The target was an Lrp/AsnC family transcriptional regulator from Actinomadura syzygii.

Target sequence: MVRAYVLIQVGTGEVLAHRAAIARVDGVVAVSAVVGPYDAIGLVEADTLDGLERITVEGIQAVAGVTRTITCPVRGSGTAIETSHRMTRRTPTEPPATAQTA

Starting antibody Fv, with its heavy (H:) and light (L:) chains each numbered sequentially: VH: QVHLVQSGAEVKEPGSSVTVSCKASGGSSTTYAISWVRQAPGQGLEWMGGIIPSRGITTSAQRFQGRVTFTADESTTTVYMDLSSLRSDDTAVYYCARIKFYYEDLGDSPIFLSFESWGQGTLVTVSS VL: EIVMTQSPATLSLSSGERATLSCRASRSVDNKLAWYQQKPGQAPRLLIYDASSLATGFSARFAGSGSGTEFTLTISSLQSEDSAIYYCQQYIDPSSFTFGQGTKVEIK

Predicted structure:
């Protein structure tokens, strides 16, 4: 899993009007309105760096009103040790001997 | 871009159980929920509940609590709905649908969007 | 639970006419209101989201409006491919998503 913060500029500065459209882009995890030279910061996740580029270029930049983006990949986010938690299991296998932990 | 494929039609006897699968392809795997919606013949849409696959968090509509279970297998990107104690009025088309969610302003409460993609539906017939 | 009420139940119109479908929520859903189109034998398709935003793949003949408790779907010039059942749905309460009962639109 690769993560990045994306700085997002909206031409009118009306980030609230565009936040939901940005959030609907697949791979966008979070959108925050900010003060500064950019109007919003998105958190984006993808399986690969190419996927990250697709989300920003084909997704976020395609949203009406978005004029510029800067992608800031998170250092070390490309490692395979992101999470140890499992989904609710589908298979009726025996629980591990240490199943008493959350 | 997201494509949901459901398992095939089933014919069941009253009192039995059914499992319907929903496999996702394409799209991100982290910030979505899968909802289940059924539609009896000639009737409207009825939400049954859903699951956030990445977290294993489930919700069931009150009328189905105790009879429905949602599970997920992230390795195959597949979600399952198990409905037990089947009755003739459970005859319906069962749809899975994908819901995108996101977070705002450092919040940890998800904000859910509309049902953006739907599976093709699975007809479950419970003989009378 | 938020009750969604649609009217009319059936809307029969001639080709080219303007169709107006109503949806009322039992309490405010802000703009968290979607419309779905369902044709016979098919899954529903997302048509309108956030009350007024048109989904990809639909003509600008479709327009959604409203906020709070009262919402409208308008089809500006009804065409034969618009024959379907239309459902509204609130998503402000993710613990109990609810749909309206549907409005069937048909061409005379």
């Amino acid at each position: 899993m690769v993560r990045a913060y994306v700085l997002i500029q909206v031409g009118t500065g009306e980030v609230l009007a565009h936040r939901a459209a940005i959030a609907r882009v697949d791979g966008v995890v979070a959108v925050s309105a900010v003060v500064g030279p950019y109007d919003a910061i998105g958190l984006v996740e993808a399986d690969t760096l190419d996927g990250l580029e697709r989300i920003t270029v084909e997704g976020i930049q395609a949203v009406a009103g978005v004029t510029r983006t800067i992608t800031c990949p998170v250092r070390g986010s490309g490692t395979a040790i992101e999470t140890s938690h499992r989904m609710t299991r589908r298979t009726p296998t025996e629980p591990p001997a240490t199943a008493q932990t959350a | 871009q997201v494509h949901l494929v459901q398992s095939g039609a089933e014919v069941k006897e009253p009192g039995s159980s059914v499992t319907v699968s929903c496999k996702a392809s394409g799209g991100s795997s982290t910030t979505y929920a899968i909802s289940w919606v059924r539609q009896a013949p000639g009737q409207g849409l009825e939400w049954m509940g859903g699951i956030i696959p990445s977290r294993g968090i489930t919700t069931s509509a009150q009328r189905f609590q105790g009879r429905v279970t949602f599970t997920a297998d992230e390795s195959t990107t597949t979600v399952y709905m198990d409905l037990s104690s089947l009755r003739s009025d459970d005859t319906a088309v069962y749809y899975c649908a994908r819901i995108k969610f996101y977070y705002e302003d450092l919040g940890d409460s998800p904000i859910f969007l509309s049902f953006e993609s739907w599976g093709q539906g699975t007809l479950v017939t419970v003989s009378s | 639970e938020i009750v969604m009420t649609q009217s009319p139940a059936t809307l029969s119109l001639s080709s080219g006419e303007r169709a107006t479908l109503s949806c009322r929520a039992s309490r405010s859903v802000d703009n968290k209101l979607a419309w779905y189109q369902q044709k016979p034998g098919q899954a529903p398709r997302l048509l309108i989201y956030d009350a007024s935003s048109l989904a990809t793949g639909f003509s600008a003949r479709f327009a959604g409006s409203g906020s709070g408790t009262e919402f409208t779907l308008t089809i500006s010039s009804l065409q034969s491919e618009d024959s379907a059942i239309y459902y509204c749905q609130q998503y402000i309460d993710p613990s109990s998503f609810t749909f309206g009962q549907g409005t069937k639109v048909e061409i005379k």

All complexes described here were modelled, and the binding outcomes are predictions drawn from them rather than measurements.

The H:Leu113 to Phe variant was predicted to bind the target better. In CDR-H3, leucine had rested against target Arg24 alone, whereas the broader ring also covered Ala20 and Ala23 on the same helix. This added nonpolar contact probably outweighed the hydrogen bond from H:Ser114 to Arg24, lost as the binder shifted. The variant became the baseline.

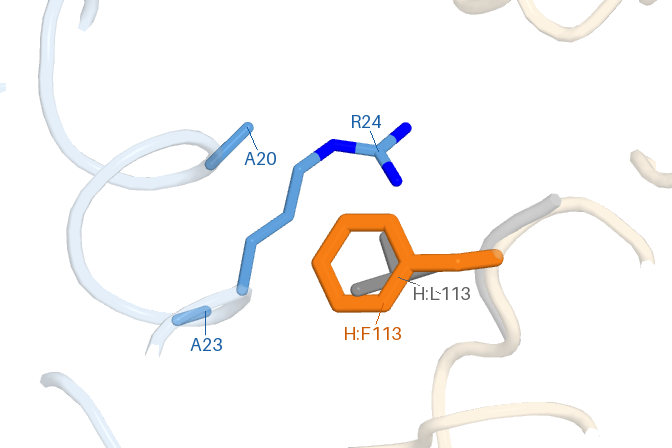
H:Leu113 to Phe beside target Ala20, Ala23 and Arg24, with the old side chain gray, the new one orange and target residues blue. Here and below, any dashes link polar atoms that lie close in one sampled model; some don't hold up in repeat predictions, and the text doesn't count them.

After H:Asp108 to Ser, the modelled binder held on about as tightly as the baseline, which was kept. Neither side chain touched the target steadily, but CDR-H3 exchanged contacts, apparently evenly: H:Asp105 released target Arg19, Ser32 and Ala33, while its neighbours gained contacts with Arg19, Ser32 and Leu43.

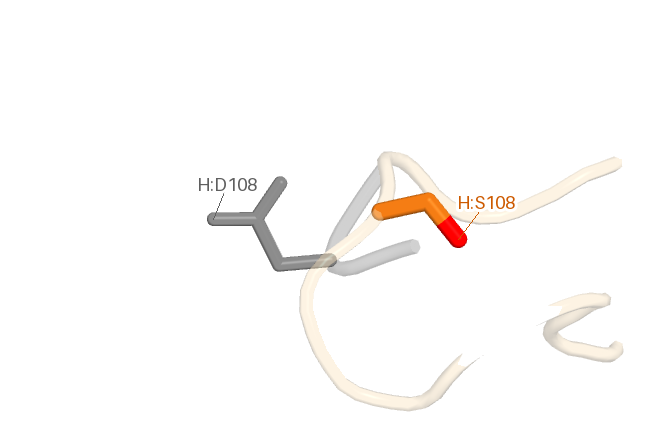
H:Asp108 to Ser, with the old binder laid onto the new pose and no target residue close enough to draw.

Together, H:Gly27 to Asp, H:Tyr102 to Arg, H:Asp105 to Gly and H:Phe113 to Val greatly weakened predicted binding. No reliable complex emerged. Valine may have covered too little of the helix, and the new charges may have been repelled by target Asp26 and Arg19.

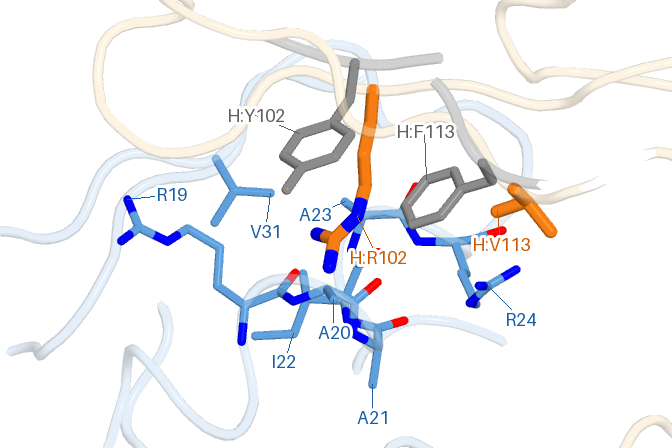
H:Tyr102 to Arg and H:Phe113 to Val, laid onto the baseline pose near target Arg19, Ala20, Ala23 and Arg24.

Following H:Thr30 to Val, H:Thr31 to Ser, H:Lys100 to Phe and H:Phe113 to Tyr, the antibody was expected to bind far more weakly. Its placement was uncertain. Among the possible causes, phenylalanine could not replace the lysine's hydrogen bonds to the backbone of target Ala23 and Val28.

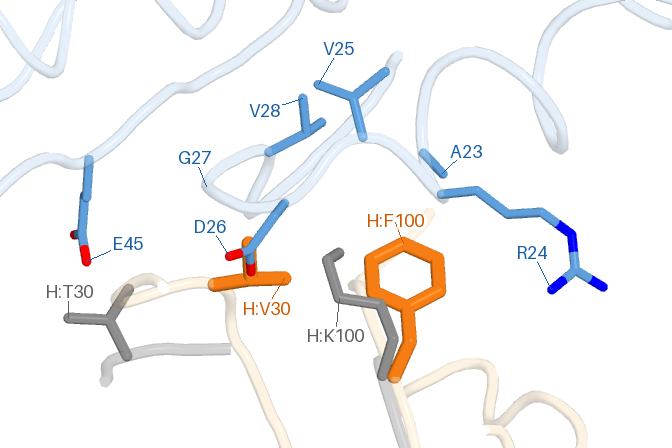
H:Lys100 to Phe and H:Thr30 to Val, laid onto the baseline pose near target Ala23, Val28 and Glu45.

The variant combining H:Tyr103 to Pro, H:Glu104 to Thr, H:Asp105 to Asn and L:Asp50 to Ile bound far worse in the prediction, with no dependable binding geometry. H:Tyr103 had paired backbone to backbone with target Val29 and Val31, which proline, lacking an amide hydrogen, would probably disrupt. The other mutations removed acids that had formed salt bridges with target Arg19 and Arg24.

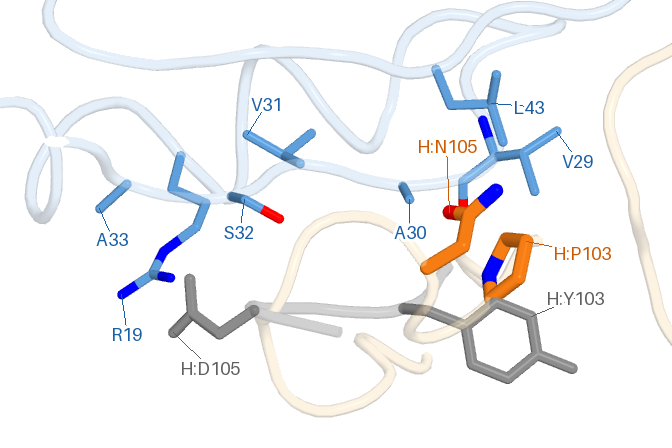
H:Asp105 to Asn and H:Tyr103 to Pro, laid onto the baseline pose near target Arg19, Val29, Val31 and Ser32.

After H:Thr31 to Ser, H:Tyr102 to Asp, H:Tyr103 to Phe and L:Tyr91 to Val, the computed hold was much looser than the baseline's. The binder could not be placed with confidence. H:Thr31 and H:Tyr102 had lain against target Val29 and Ala23, nonpolar surfaces that plausibly suited serine and aspartate less well.

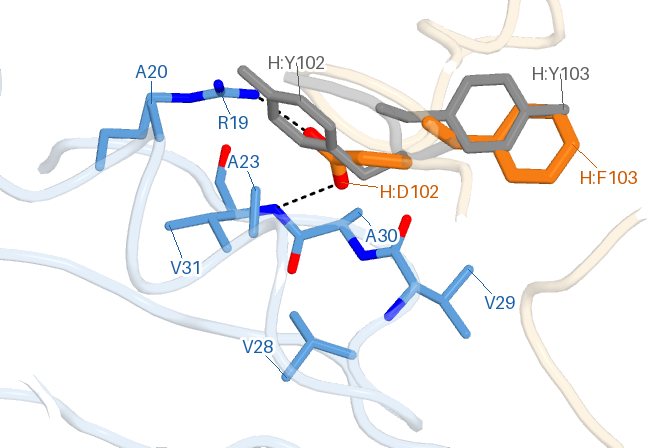
H:Tyr102 to Asp and H:Tyr103 to Phe near target Arg19, Ala23, Val29 and Val31.

The predicted effect of H:Thr30 to Arg, H:Ile34 to Arg, H:Asp105 to Asn and H:Ser114 to Ala was to strengthen binding. In CDR-H1, the long H:Arg30 kept the contact with target Met1 and reached Glu45 to form a salt bridge. H:Asn105 hydrogen-bonded to target Ser32 but gave up Arg19 and Ala33, while H:Arg34 and H:Ala114 made no lasting contact.

As the binder moved, H:Tyr32, H:Lys100 and H:Tyr102 settled against target Asp26, Arg24 and Arg19 respectively, and H:Arg98 lost its salt bridge to Asp26. The new charge pair may have helped, although no mutation was tested alone. All four were carried into the new baseline.

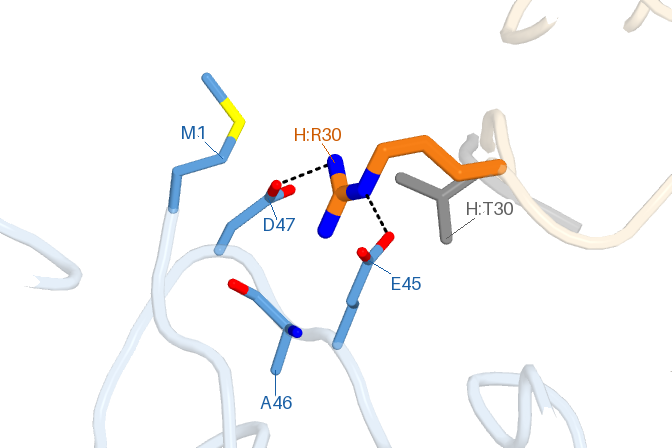
H:Thr30 to Arg beside target Met1, Glu45, Ala46 and Asp47.

Following H:Leu106 to Pro, the antibody was predicted to bind about as strongly as before, and the baseline stood. Leucine had leaned on target Leu43, whereas proline only grazed Ser32 in a shifted complex. That hydrophobic contact therefore seemed dispensable.

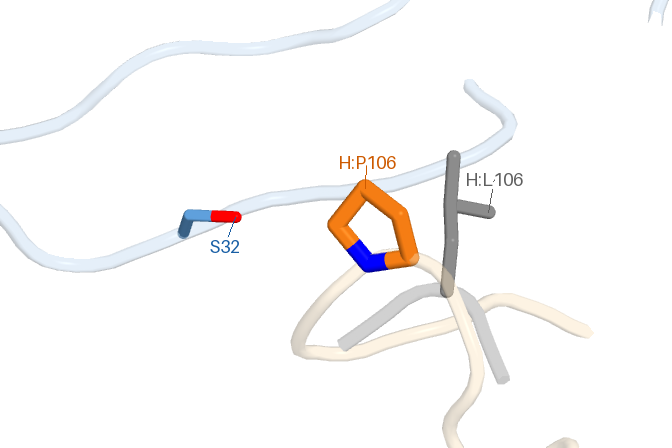
H:Leu106 to Pro near target Ser32, with the old binder laid onto the new pose.

The variant with H:Arg30 to Gly, H:Tyr102 to Phe, H:Tyr103 to Ser and H:Glu104 to Ile was computed to bind far worse. H:Phe102 preserved the helix contacts and H:Ser103 the backbone pairing. However, the salt bridges to target Glu45 and Arg19 disappeared, as did the packing of H:Tyr103 against Val29, suggesting that backbone pairing needed support from side chains.

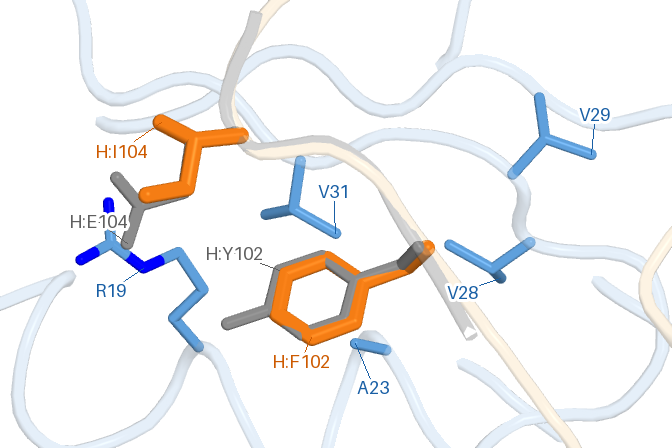
H:Tyr102 to Phe and H:Glu104 to Ile near target Arg19, Ala23 and Val31.

After H:Ser29 to Gly, H:Thr31 to Val, H:Lys100 to Val and H:Asn105 to Asp, the binder was expected to hold on far more loosely than the baseline. No trustworthy arrangement was found. Glycine lacked the hydroxyl that had bonded to target Asp26, and valine could not reproduce the lysine's bonds to the target backbone; either loss may have contributed.

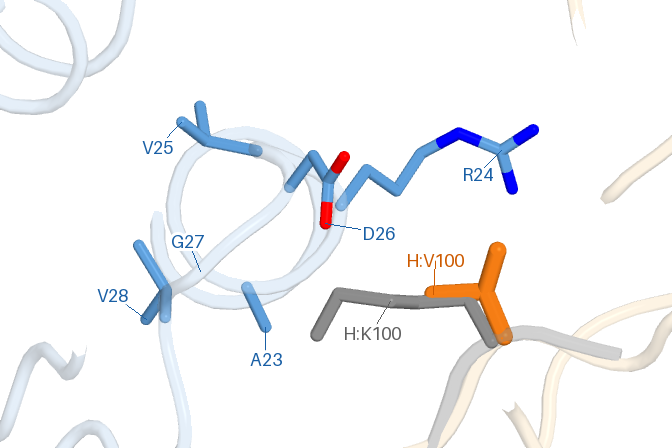
H:Lys100 to Val, laid onto the baseline pose beside target Ala23 through Val28.

What H:Lys100 to Gln, H:Phe101 to Ile, H:Glu116 to Tyr and L:Tyr49 to Glu did to predicted binding was weaken it sharply. Glutamine bonded to the backbone of target Ala23 and Arg24 but no longer to Val28. Arg24 lost its salt bridge with H:Glu116 and gained one with the framework residue L:Glu49, in place of the tyrosine's packing. This exchange apparently could not offset a shift that also broke contacts with target Asp26, Ser32 and Leu43.

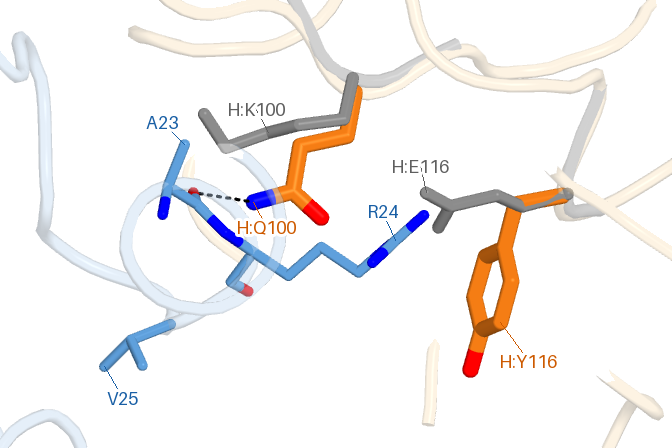
H:Lys100 to Gln and H:Glu116 to Tyr near target Ala23, Arg24 and Val25, with the old binder laid onto the new pose.

Following H:Arg30 to Met, H:Thr31 to Phe, H:Glu104 to Gly and H:Asn105 to His, the modelled antibody bound much more weakly. H:Phe31 and H:His105 added packing against target Glu45 and Ser32, and H:Tyr32 replaced H:Ser29 as a hydrogen-bond partner of Asp26. The salt bridges to target Glu45 and Arg19 were again lost together, and the extra packing seemed a poor substitute.

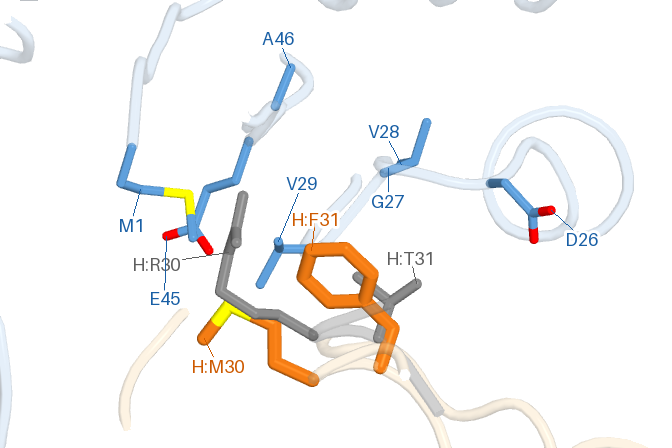
H:Thr31 to Phe and H:Arg30 to Met near target Met1, Gly27, Val29 and Glu45.

The variant carrying H:Lys100 to Arg, H:Tyr102 to Ser, H:Asn105 to Asp and L:Ala55 to Glu was predicted to bind far worse. Without a well-defined complex, the cause remained unclear. Arginine kept the charge but may have fitted the lysine's site poorly, and serine lacked the ring that had covered target Arg19 and Ala23.

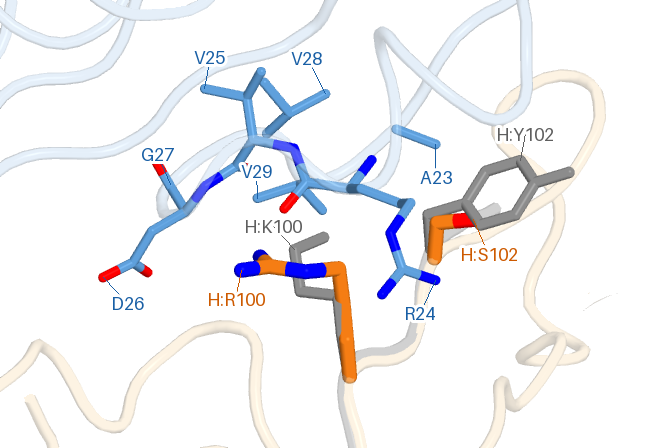
H:Lys100 to Arg and H:Tyr102 to Ser, laid onto the baseline pose near target Ala23, Arg24 and Val28.

After L:Pro94 to Gly, the computed hold was about as tight as the baseline's, and the mutation was not retained. This CDR-L3 position had no persistent target contact in either form. A salt bridge appeared between H:Arg55 and target Glu45, without evident benefit.

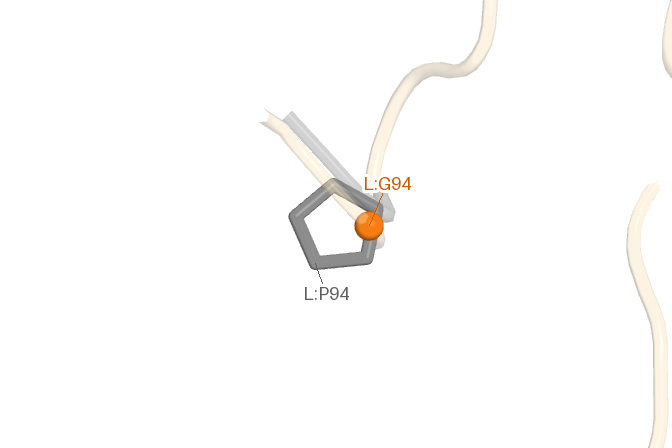
L:Pro94 to Gly, with no target residue close enough to draw.

The combined effect of H:Ser29 to Leu, H:Arg30 to His, H:Glu104 to Asp and H:Leu106 to Ile was to weaken predicted binding. H:Asp104 kept the salt bridge to target Arg19, and H:Ile106 touched Ala30 as well as Leu43. H:His30 lay against target Met1 and Glu45 and hydrogen-bonded to Asp47, while H:Arg55 took over the pairing with Glu45. The decline may have reflected the loss of the H:Arg30 salt bridge or of the bond from H:Ser29 to target Asp26.

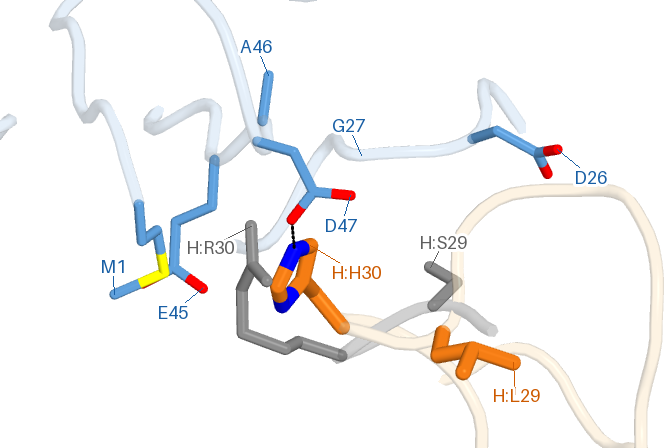
H:Arg30 to His and H:Ser29 to Leu near target Met1, Asp26, Glu45 and Asp47.

Following H:Tyr103 to Ile alone, the antibody was expected to bind far more weakly. The backbone bonds to target Val29 and Val31 survived, but the packing against Val29 did not, and H:Asn105 and H:Leu106 released target Ser32 and Leu43. The tyrosine probably both covered the strand and positioned the adjoining stretch of CDR-H3, which a smaller, branched side chain could not do.

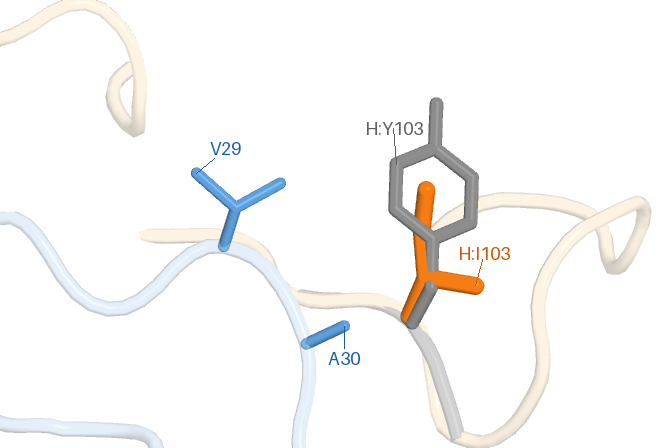
H:Tyr103 to Ile beside target Val29 and Ala30.

The best design combined H:Leu113 to Phe with H:Thr30 to Arg, H:Ile34 to Arg, H:Asp105 to Asn and H:Ser114 to Ala, and was predicted to bind far better than the starting antibody, with a confidently modelled interface.

Final sequence: VH: QVHLVQSGAEVKEPGSSVTVSCKASGGSSRTYARSWVRQAPGQGLEWMGGIIPSRGITTSAQRFQGRVTFTADESTTTVYMDLSSLRSDDTAVYYCARIKFYYENLGDSPIFFAFESWGQGTLVTVSS VL: EIVMTQSPATLSLSSGERATLSCRASRSVDNKLAWYQQKPGQAPRLLIYDASSLATGFSARFAGSGSGTEFTLTISSLQSEDSAIYYCQQYIDPSSFTFGQGTKVEIK

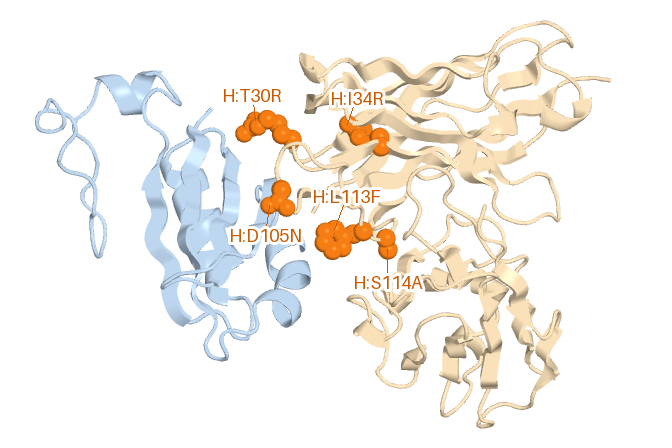
The whole final complex, with the target pale blue, the binder pale orange and the mutated side chains as orange spheres.

The predictions favored a CDR-H3 that engaged both helix and strand. The clearest evidence was for aromatic side chains: H:Phe113 over target Ala20, Ala23 and Arg24, and H:Tyr103 against Val29, with its backbone paired to the strand. Combined mutations pointed, less certainly, to lysine at H:100 for bonding to the target backbone, a ring at H:102 and a small hydrogen-bonding residue at H:29. They also suggested complementary charges, with H:Arg30 facing target Glu45 and acids at H:104 and H:116 facing target Arg19 and Arg24. H:106, H:108 and L:94 each tolerated a substitution. The predictions disfavored variants that replaced H:Lys100, traded the interface rings for smaller side chains, or gave up the Glu45 and Arg19 salt bridges together.